# Mutating an antibody Fv against a DUF1059 domain-containing protein

Target, DUF1059 domain-containing protein: MKTMTCKQLGGACGLAFHANTFDEMAELSKNHGMEMFQKKDPDHLKAMKEMQQLMQSPEKMKKWFDDKQREFDALPDNK

Starting Fv, numbered sequentially along each chain: VH: QVQLQESGPGLVKPSETLSLTCTVSGFTSDIDQDHWVRQAPGKGLEWLGVIFTDGTTIYNTPFTSRLTISVDTSKNQFSLKLSSVTAADTAVYYCARSFLFVIEHWGQGTLVTVSS VL: EIVLTQSPDFQSVTPKEKVTITCRASQSVRNRLHWYQQKPDQSPKLLIKHGSSLQSGIPSRFSGSGSGTDFTLTINSLEAEDAATYYCQQFEYVELTFGQGTKLEIK

Folding the sequences together gives this model.
């Protein structure tokens, strides 16, 4: 089980997520971002716009994903 | 909570243009990608193409001369145009949405028949 | 251009038995291979993502394994509602490709 924050995953806040795989981690972060979008949180709306620019092509998406996967893999397990 | 629904004519004449729209309801995320996938009767799934929120498109190679995918963000819609259709283009057409290399959401599908 | 070859094309199966379906990619797709279930007259439904991650809401009798070129979908105790066509799909490369499908029917 590893921990990453909303901000580490491209969001705007310090909310921590706990997951055993990076795929789970990314899903938790997306669900949080959608919740904040629904609440019209200005910091998360800005972060989502910046994230959109990173998702404009398969190459940019792959780079982001691979960089974050490496970051996740390097994290220590929580206990 | 994301739902996709295909709409458009179910019957198209040979040599004409097949045109479909997918309406996305629920939350929309500007970081998802939208796809068209089809399935001829009794056959497997065939990926047609993807569109990104900035309008960038990538098409399956056999369709590059006939296929156009576009997005209307003001209506939460994306569309498919397939020109010069033949009977071989008869299929159920699905719209779908992916996040980070995984398609999670599919429309119900709509049958389009190409016939005289 | 990435060809996904499933085996078998068709299998008639008995409830409660273990069923294994394979997918072989023509070159490595790392772990970006996903499994879908399609019942007659329905849209595809995601079962397994990234080779082995069970999608939320999918019964635990479904599992996936493999990476690179060789992937397996397993149904540990087949139930009648599992009669469907199963597809593997890769998203390591665009253009996306699907396997040809594996149809499971109940004896």
């Amino acid at each position: 089980m590893k921990t990453m924050t909303c901000k580490q995953l491209g969001g705007a806040c310090g909310l921590a997520f706990h997951a055993n795989t990076f795929d789970e981690m990314a899903e938790l972060s997306k669900n949080h971002g959608m919740e904040m979008f629904q609440k019209k949180d200005p910091d998360h709306l800005k972060a989502m716009k910046e994230m959109q620019q990173l998702m404009q092509s398969p190459e940019k998406m792959k780079k982001w994903f691979d960089d974050k996967q490496r970051e996740f893999d390097a994290l220590p397990d929580n206990k | 909570q994301v739902q996709l629904q295909e709409s458009g004519p179910g019957l198209v004449k040979p040599s004409e243009t097949l045109s479909l729209t997918c309406t996305v309801s629920g939350f929309t995320s500007d970081i998802d990608q939208d796809h068209w996938v089809r399935q001829a009767p009794g056959k497997g799934l065939e990926w047609l193409g993807v569109i990104f929120t900035d309008g960038t498109t990538i098409y399956n190679t056999p369709f590059t001369s006939r296929l156009t995918i576009s997005v209307d963000t003001s209506k939460n819609q994306f569309s498919l145009k397939l020109s010069s259709v033949t009977a071989a283009d008869t299929a159920v057409y699905y719209c779908a949405r992916s996040f980070l290399f995984v398609i999670e959401h599919w429309g119900q599908g709509t049958l389009v028949t190409v016939s005289s | 251009e990435i060809v996904l070859t499933q085996s078998p094309d068709f299998q008639s199966v008995t409830p409660k038995e273990k069923v294994t379906i394979t997918c072989r990619a023509s070159q490595s797709v790392r772990n970006r291979l996903h499994w879908y279930q399609q019942k007659p007259d329905q849209s595809p439904k995601l079962l397994i993502k990234h080779g082995s991650s069970l999608q939320s809401g999918i019964p635990s009798r479904f599992s996936g394994s493999g990476s690179g070129t060789d992937f397996t979908l397993t149904i540990n105790s087949l139930e009648a509602e599992d009669a469907a066509t199963y597809y593997c799909q890769q998203f390591e490369y665009v253009e996306l490709t699907f396997g040809q499908g594996t149809k499971l029917e109940i004896k």

All structures and outcomes here are computed predictions, not measurements.

## 1. VH F101L

VH F101, in CDR-H3, rests against target M61, K62 and F65. The predicted verdict on F101L is destabilizing for binding.

Leucine keeps only target M61, so the lost ring contacts probably account for the cost in this setting. The starting Fv remains the parent sequence.

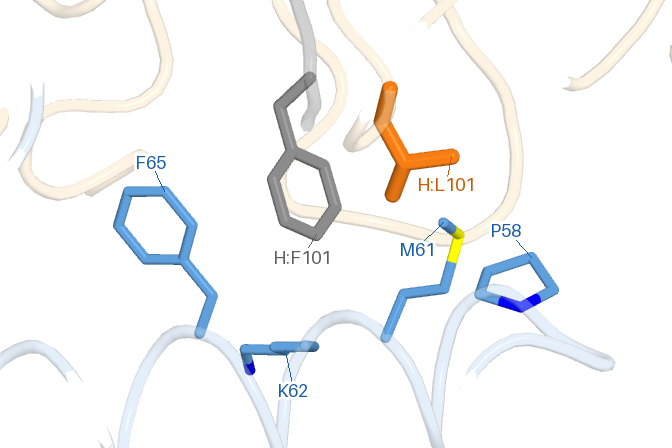
VH F101L with target P58, M61, K62 and F65, showing the old side chain in gray, the new in orange and target residues in blue. Here and below, any dashes link polar atoms that lie close in one sampled model; the description keeps to bonds found in a majority of the models.

## 2. VH D30F/F99Y/F101I

VH D30 in CDR-H1 touches target Q52. In CDR-H3, F99 meets target K30, and F101 meets target M61, K62 and F65. This mutant is a weaker predicted binder than the parent sequence.

VH F30 shifts to target M48, Y99 stays on target K30, and I101 holds only target M61. That last loss echoes mutant 1, though no mutation is isolated.

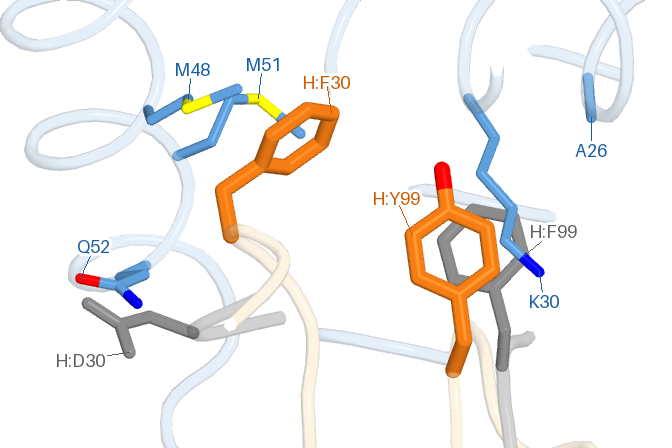
VH D30F/F99Y with target K30, M48 and Q52.

## 3. VL R32Y

VL R32, in CDR-L1, forms a salt bridge with target D66, leans on target F65 and sits near the like-charged target K62. With R32Y, predicted binding goes down.

Tyrosine contacts target K62 and F65 and hydrogen-bonds to target D66. Here, losing the salt bridge may outweigh relieving the repulsion.

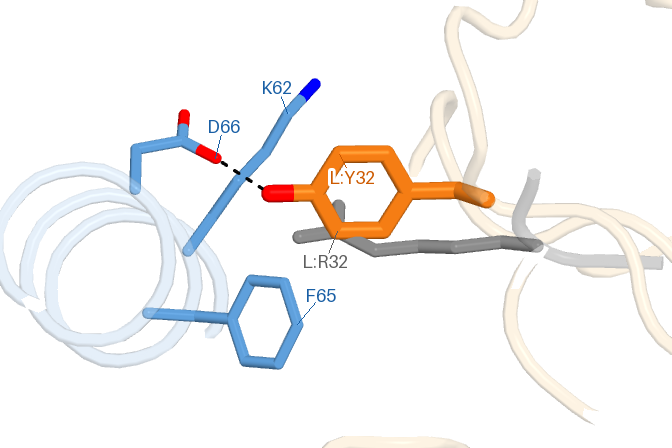
VL R32Y with target K62, F65 and D66.

## 4. VH D54G

VH D54, in CDR-H2, lies against target Q56. When D54G is introduced, modelled binding is improved.

Glycine makes no lasting target contact, so contacts do not explain the gain. It may ease the loop's turn or avoid partly burying a charge. D54G joins the parent sequence.

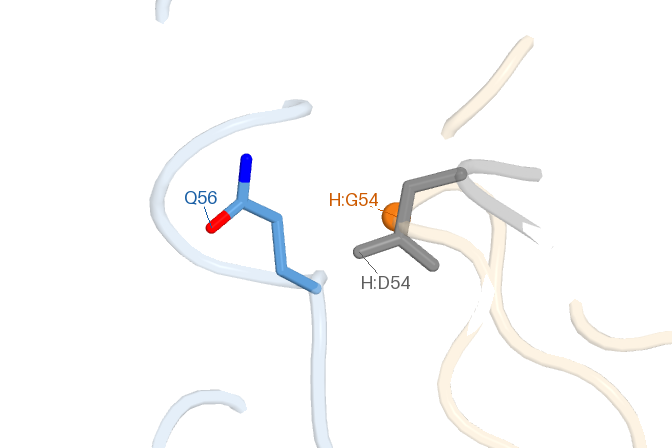
VH D54G with target Q56.

## 5. VH G54A/F99W, VL E92Y

VH G54 has no persistent contact, VH F99 touches target K30, and VL E92 in CDR-L3 pairs with the charge of target K62. For this trio, the computed verdict is neutral.

VH A54 grazes target Q52 and Q56, and W99 retains target K30. VL Y92 lies on target K62 and hydrogen-bonds to target D66, perhaps offsetting the lost salt bridge. None is carried forward.

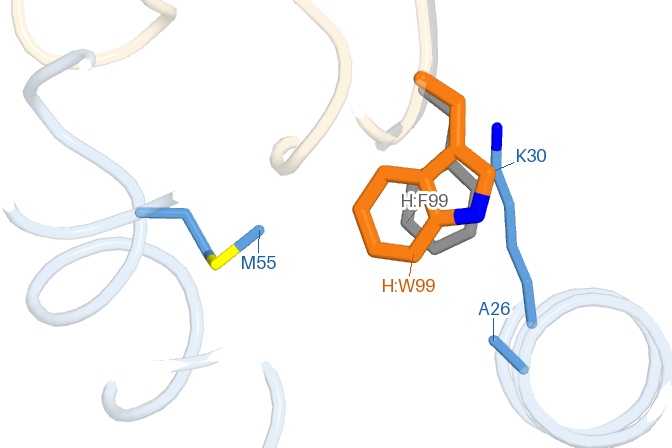
VH F99W with target A26, K30 and M55.

## 6. VH I31L

VH I31, in CDR-H1, sits among target M51, Q52 and M55. The I31L mutant's predicted affinity is maintained.

Leucine keeps target M51 and Q52 but drops M55. Similar size and hydrophobicity likely make it an even trade. The parent sequence stands.

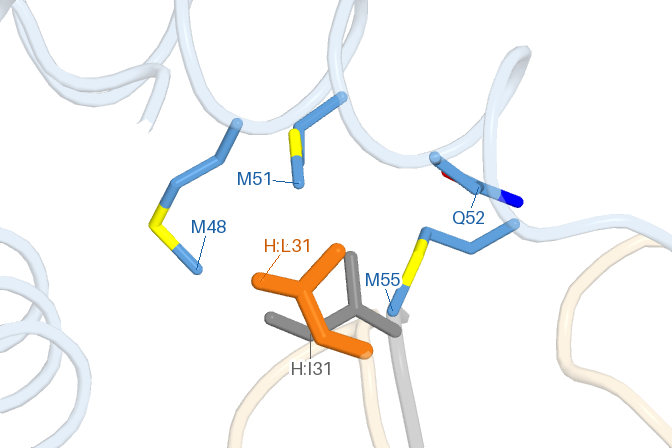
VH I31L with target M48, M51, Q52 and M55.

## 7. VH I58Y

VH I58, in CDR-H2, contacts target P58. I58Y is predicted to be stabilizing for binding.

Tyrosine has the same partner. Aromatic faces stack well against proline rings, which plausibly explains the gain. I58Y is carried forward.

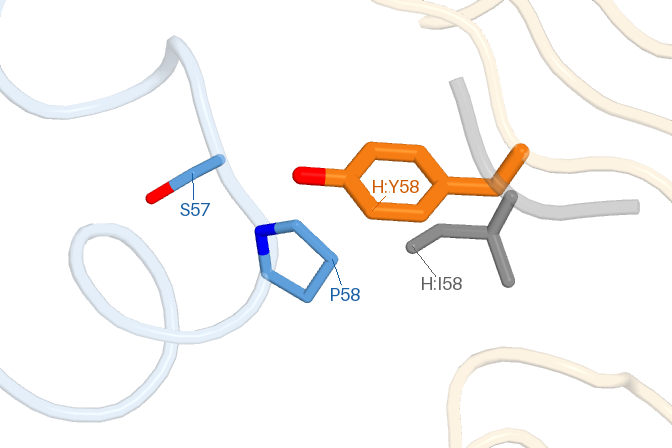
VH I58Y with target S57 and P58.

## 8. VH D32Y/F52L, VL E92D

VH D32 in CDR-H1 and VL E92 form salt bridges with target K30 and K62, respectively. VH F52 in CDR-H2 covers target Q56, S57, P58 and M61. The mutant is expected to bind more weakly than the parent sequence.

Both bridges disappear, with VH Y32 and VL D92 only brushing the target, and VH L52 retains just target P58. Any of these losses could contribute, and the set is dropped.

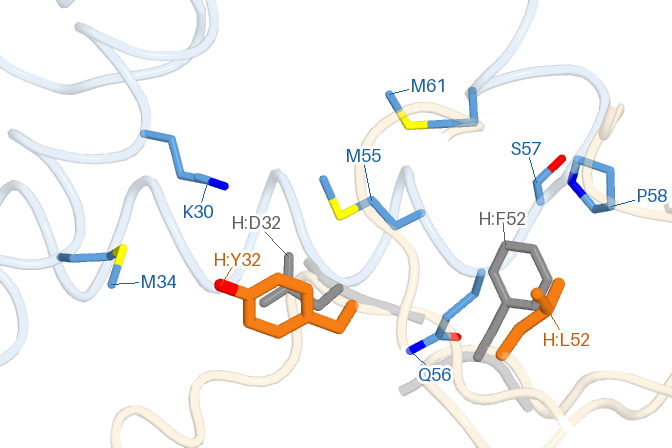
VH D32Y/F52L with target K30, M34, Q56, P58 and M61.

## 9. VH T56N/F99W/F101L

VH T56 in CDR-H2 hardly reaches target Q56. VH F99 contacts target A26 and K30, and F101 contacts target M61, K62 and F65. With these mutations, computed binding goes up.

VH N56 hydrogen-bonds to the target Q56 backbone, W99 keeps both partners, and L101 meets target P58, M61 and K62. VH E104 takes over the target K30 salt bridge from VH D32, while VL E92 loses its bridge. Leucine reaches further across the target than in mutant 1, suggesting that its fit depends on its neighbors. All three mutations enter the parent sequence, their shares unresolved.

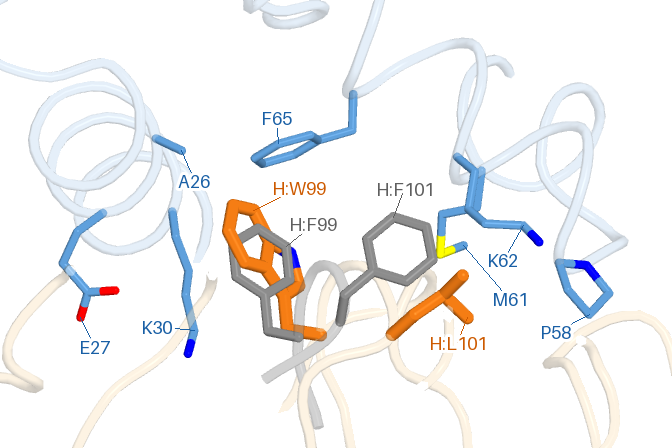
VH F99W/F101L with target A26, K30, P58, M61 and K62.

## 10. VL R32E

VL R32 now touches target K62, hydrogen-bonds to its backbone and bridges to target D66. When R32E is introduced, predicted binding is left essentially unchanged.

Glutamate faces the like-charged target D66, while the VL F91 backbone gains a hydrogen bond to target K62. The contacts do not fully explain this tolerance, but the salt bridge seems dispensable in this parent sequence. Arginine stays.

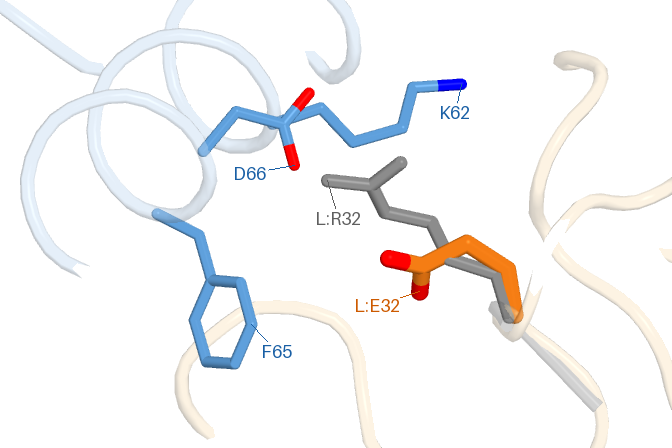
VL R32E with target K62, F65 and D66.

## 11. VH D30F/T53N, VL R32F

VH D30 and T53 (CDR-H2) both touch target Q52, and VL R32 engages target K62 and D66. Looking at the three together, the modelled verdict is neutral.

VH F30 spreads over target F37, M48, K49 and Q52, and N53 hydrogen-bonds to target Q52. VL F32 contacts target K62 and F65 without arginine's polar bonds. Gains and losses may cancel, and the parent sequence is retained.

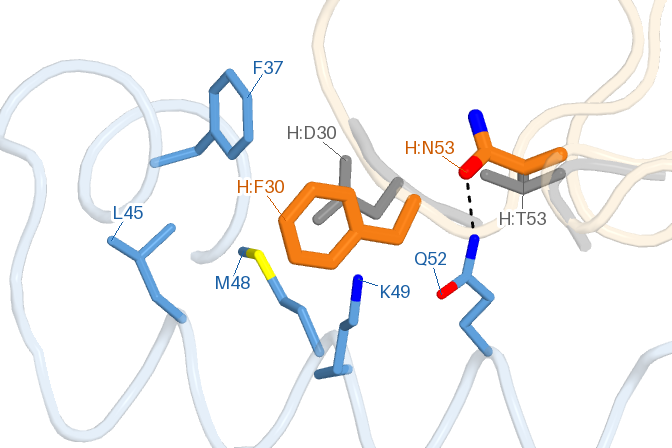
VH D30F/T53N with target F37, M48, K49 and Q52.

## 12. VH I31Y

VH I31 rests on target M51 and Q52. The I31Y mutant's computed affinity holds about level.

Tyrosine contacts target M51 and M55 and hydrogen-bonds to the target L9 backbone. The site apparently accommodates a larger side chain without rewarding it. Isoleucine stays.

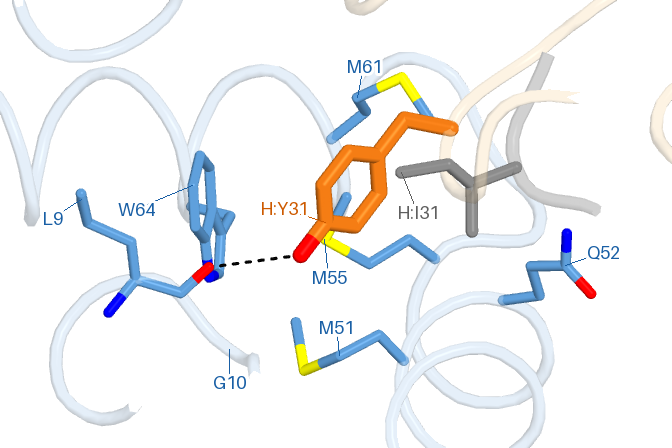
VH I31Y with target L9, M51, Q52 and M55.

## 13. VH F27N

VH F27, in CDR-H1, leans on target M34. The predicted verdict on F27N is neutral for binding.

Asparagine finds no consistent partner, which suggests the ring's contact contributes little. The mutation is not kept.

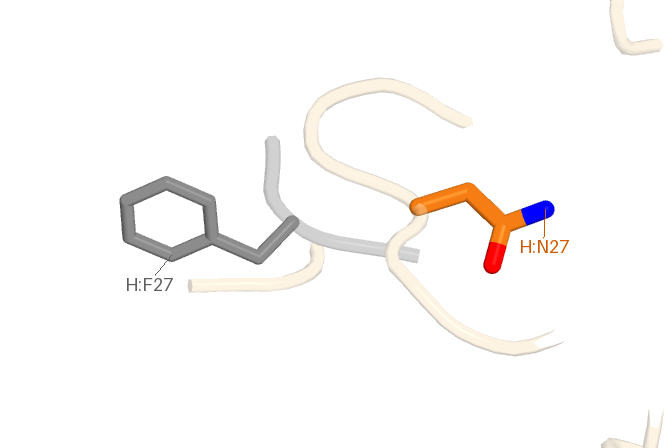
VH F27N, with the old binder laid onto the new pose and no target residue near enough to draw.

## 14. VH D30F/I31L, VL R32Y

VH D30 touches target Q52, VH I31 touches target M51 and Q52, and VL R32 bonds with target K62 and D66. This mutant is a stronger predicted binder than the parent sequence.

VH F30 again covers target F37, M48, K49 and Q52, and L31 meets target M51 and M55. VL Y32 lies along target K62, F65 and D66, hydrogen-bonding to D66 and the K62 backbone.

Unlike VL F32 in mutant 11, tyrosine combines ring packing with polar bonds, which may help. Yet on earlier parent sequences, R32Y alone is unfavorable and I31L neutral in the predictions, so credit belongs to the combination. All three are carried forward.

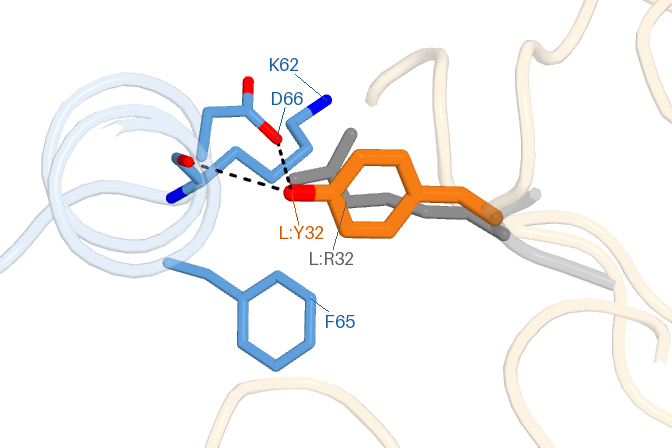
VL R32Y with target K62, F65 and D66.

## 15. VH T53L/Y58F/L100D

VH T53 hydrogen-bonds to target Q52 and Q56, Y58 covers target S57 and P58, and L100 in CDR-H3 nestles against target M61 and W64. With this set, modelled binding goes down.

VH L53 only skims target Q52, F58 keeps both partners, and D100 touches target F65 in place of leucine's pair. Lost hydrogen bonds and a charge in hydrophobic surroundings are the likeliest costs, though neither is isolated. The set is dropped.

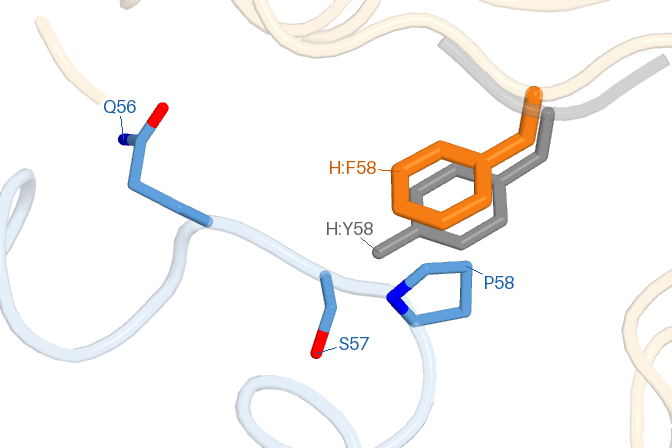
VH Y58F with target Q56, S57 and P58.

## 16. VL H50R/S53K/V94D

In CDR-L2, VL H50 and S53 hydrogen-bond to target D23, and H50 also touches target F65. VL V94 in CDR-L3 contacts target P58. When these mutations are introduced, predicted binding is weakened.

VL R50 gains a salt bridge to target D23, K53 touches that residue without a hydrogen bond, and D94 scarcely reaches target P58. The bridge may not repay the lost packing or the crowding of positive charges near VL K49. The parent sequence stands.

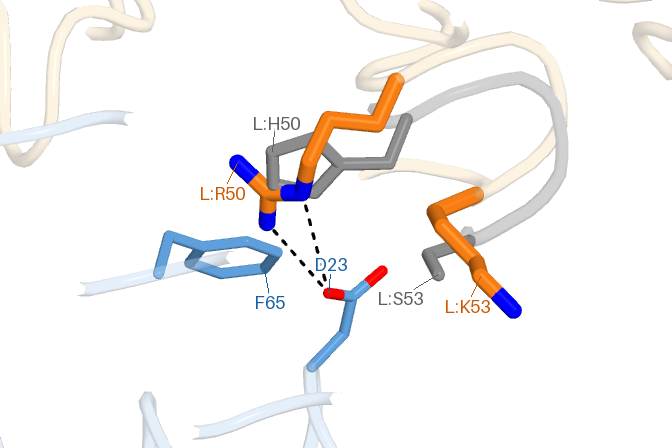
VL H50R/S53K with target D23 and F65.

## Final design

Mutant 14 is the best overall, with far better predicted binding than the start. It carries VH D30F/I31L/D54G/T56N/I58Y/F99W/F101L and VL R32Y.

Final sequence: VH: QVQLQESGPGLVKPSETLSLTCTVSGFTSFLDQDHWVRQAPGKGLEWLGVIFTGGNTYYNTPFTSRLTISVDTSKNQFSLKLSSVTAADTAVYYCARSWLLVIEHWGQGTLVTVSS VL: EIVLTQSPDFQSVTPKEKVTITCRASQSVRNYLHWYQQKPDQSPKLLIKHGSSLQSGIPSRFSGSGSGTDFTLTINSLEAEDAATYYCQQFEYVELTFGQGTKLEIK

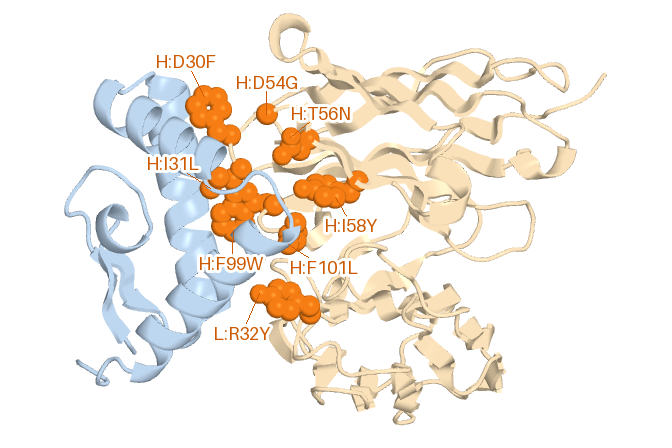
The final complex, with the target in pale blue, the binder in pale orange and side chains that differ from the start as orange spheres.

## What the target wants

The predictions favor nonpolar cover over target P58, M61 and W64, with aromatics at VH 52 and 58 and hydrophobic side chains at VH 100 and 101. In the best combination, VH F30 and L31 extend this onto target F37, M48, M51 and M55, and VH W99 lies on target A26 and K30. Only glycine at VH 54 and tyrosine at VH 58 improve predicted binding as single mutations.

Around that core, the favored design supplies hydrogen bonds from VH T53 and N56 to target Q56, VL Y32 to target K62 and D66, and VL H50 and S53 to target D23. Salt bridges join VH E104 to target K30, VL K49 to target E27 and VL R30 to target D66. VH 27 and 31 tolerate the substitutions tried.

The predictions disfavor combinations that put aspartate at VH 100 or VL 94, shrink VH F52, or strip the hydrogen bonds of VH T53. VH F101L and VL R32Y each lower predicted binding alone yet belong to favorable sets, so they are best judged together with the surrounding sequence.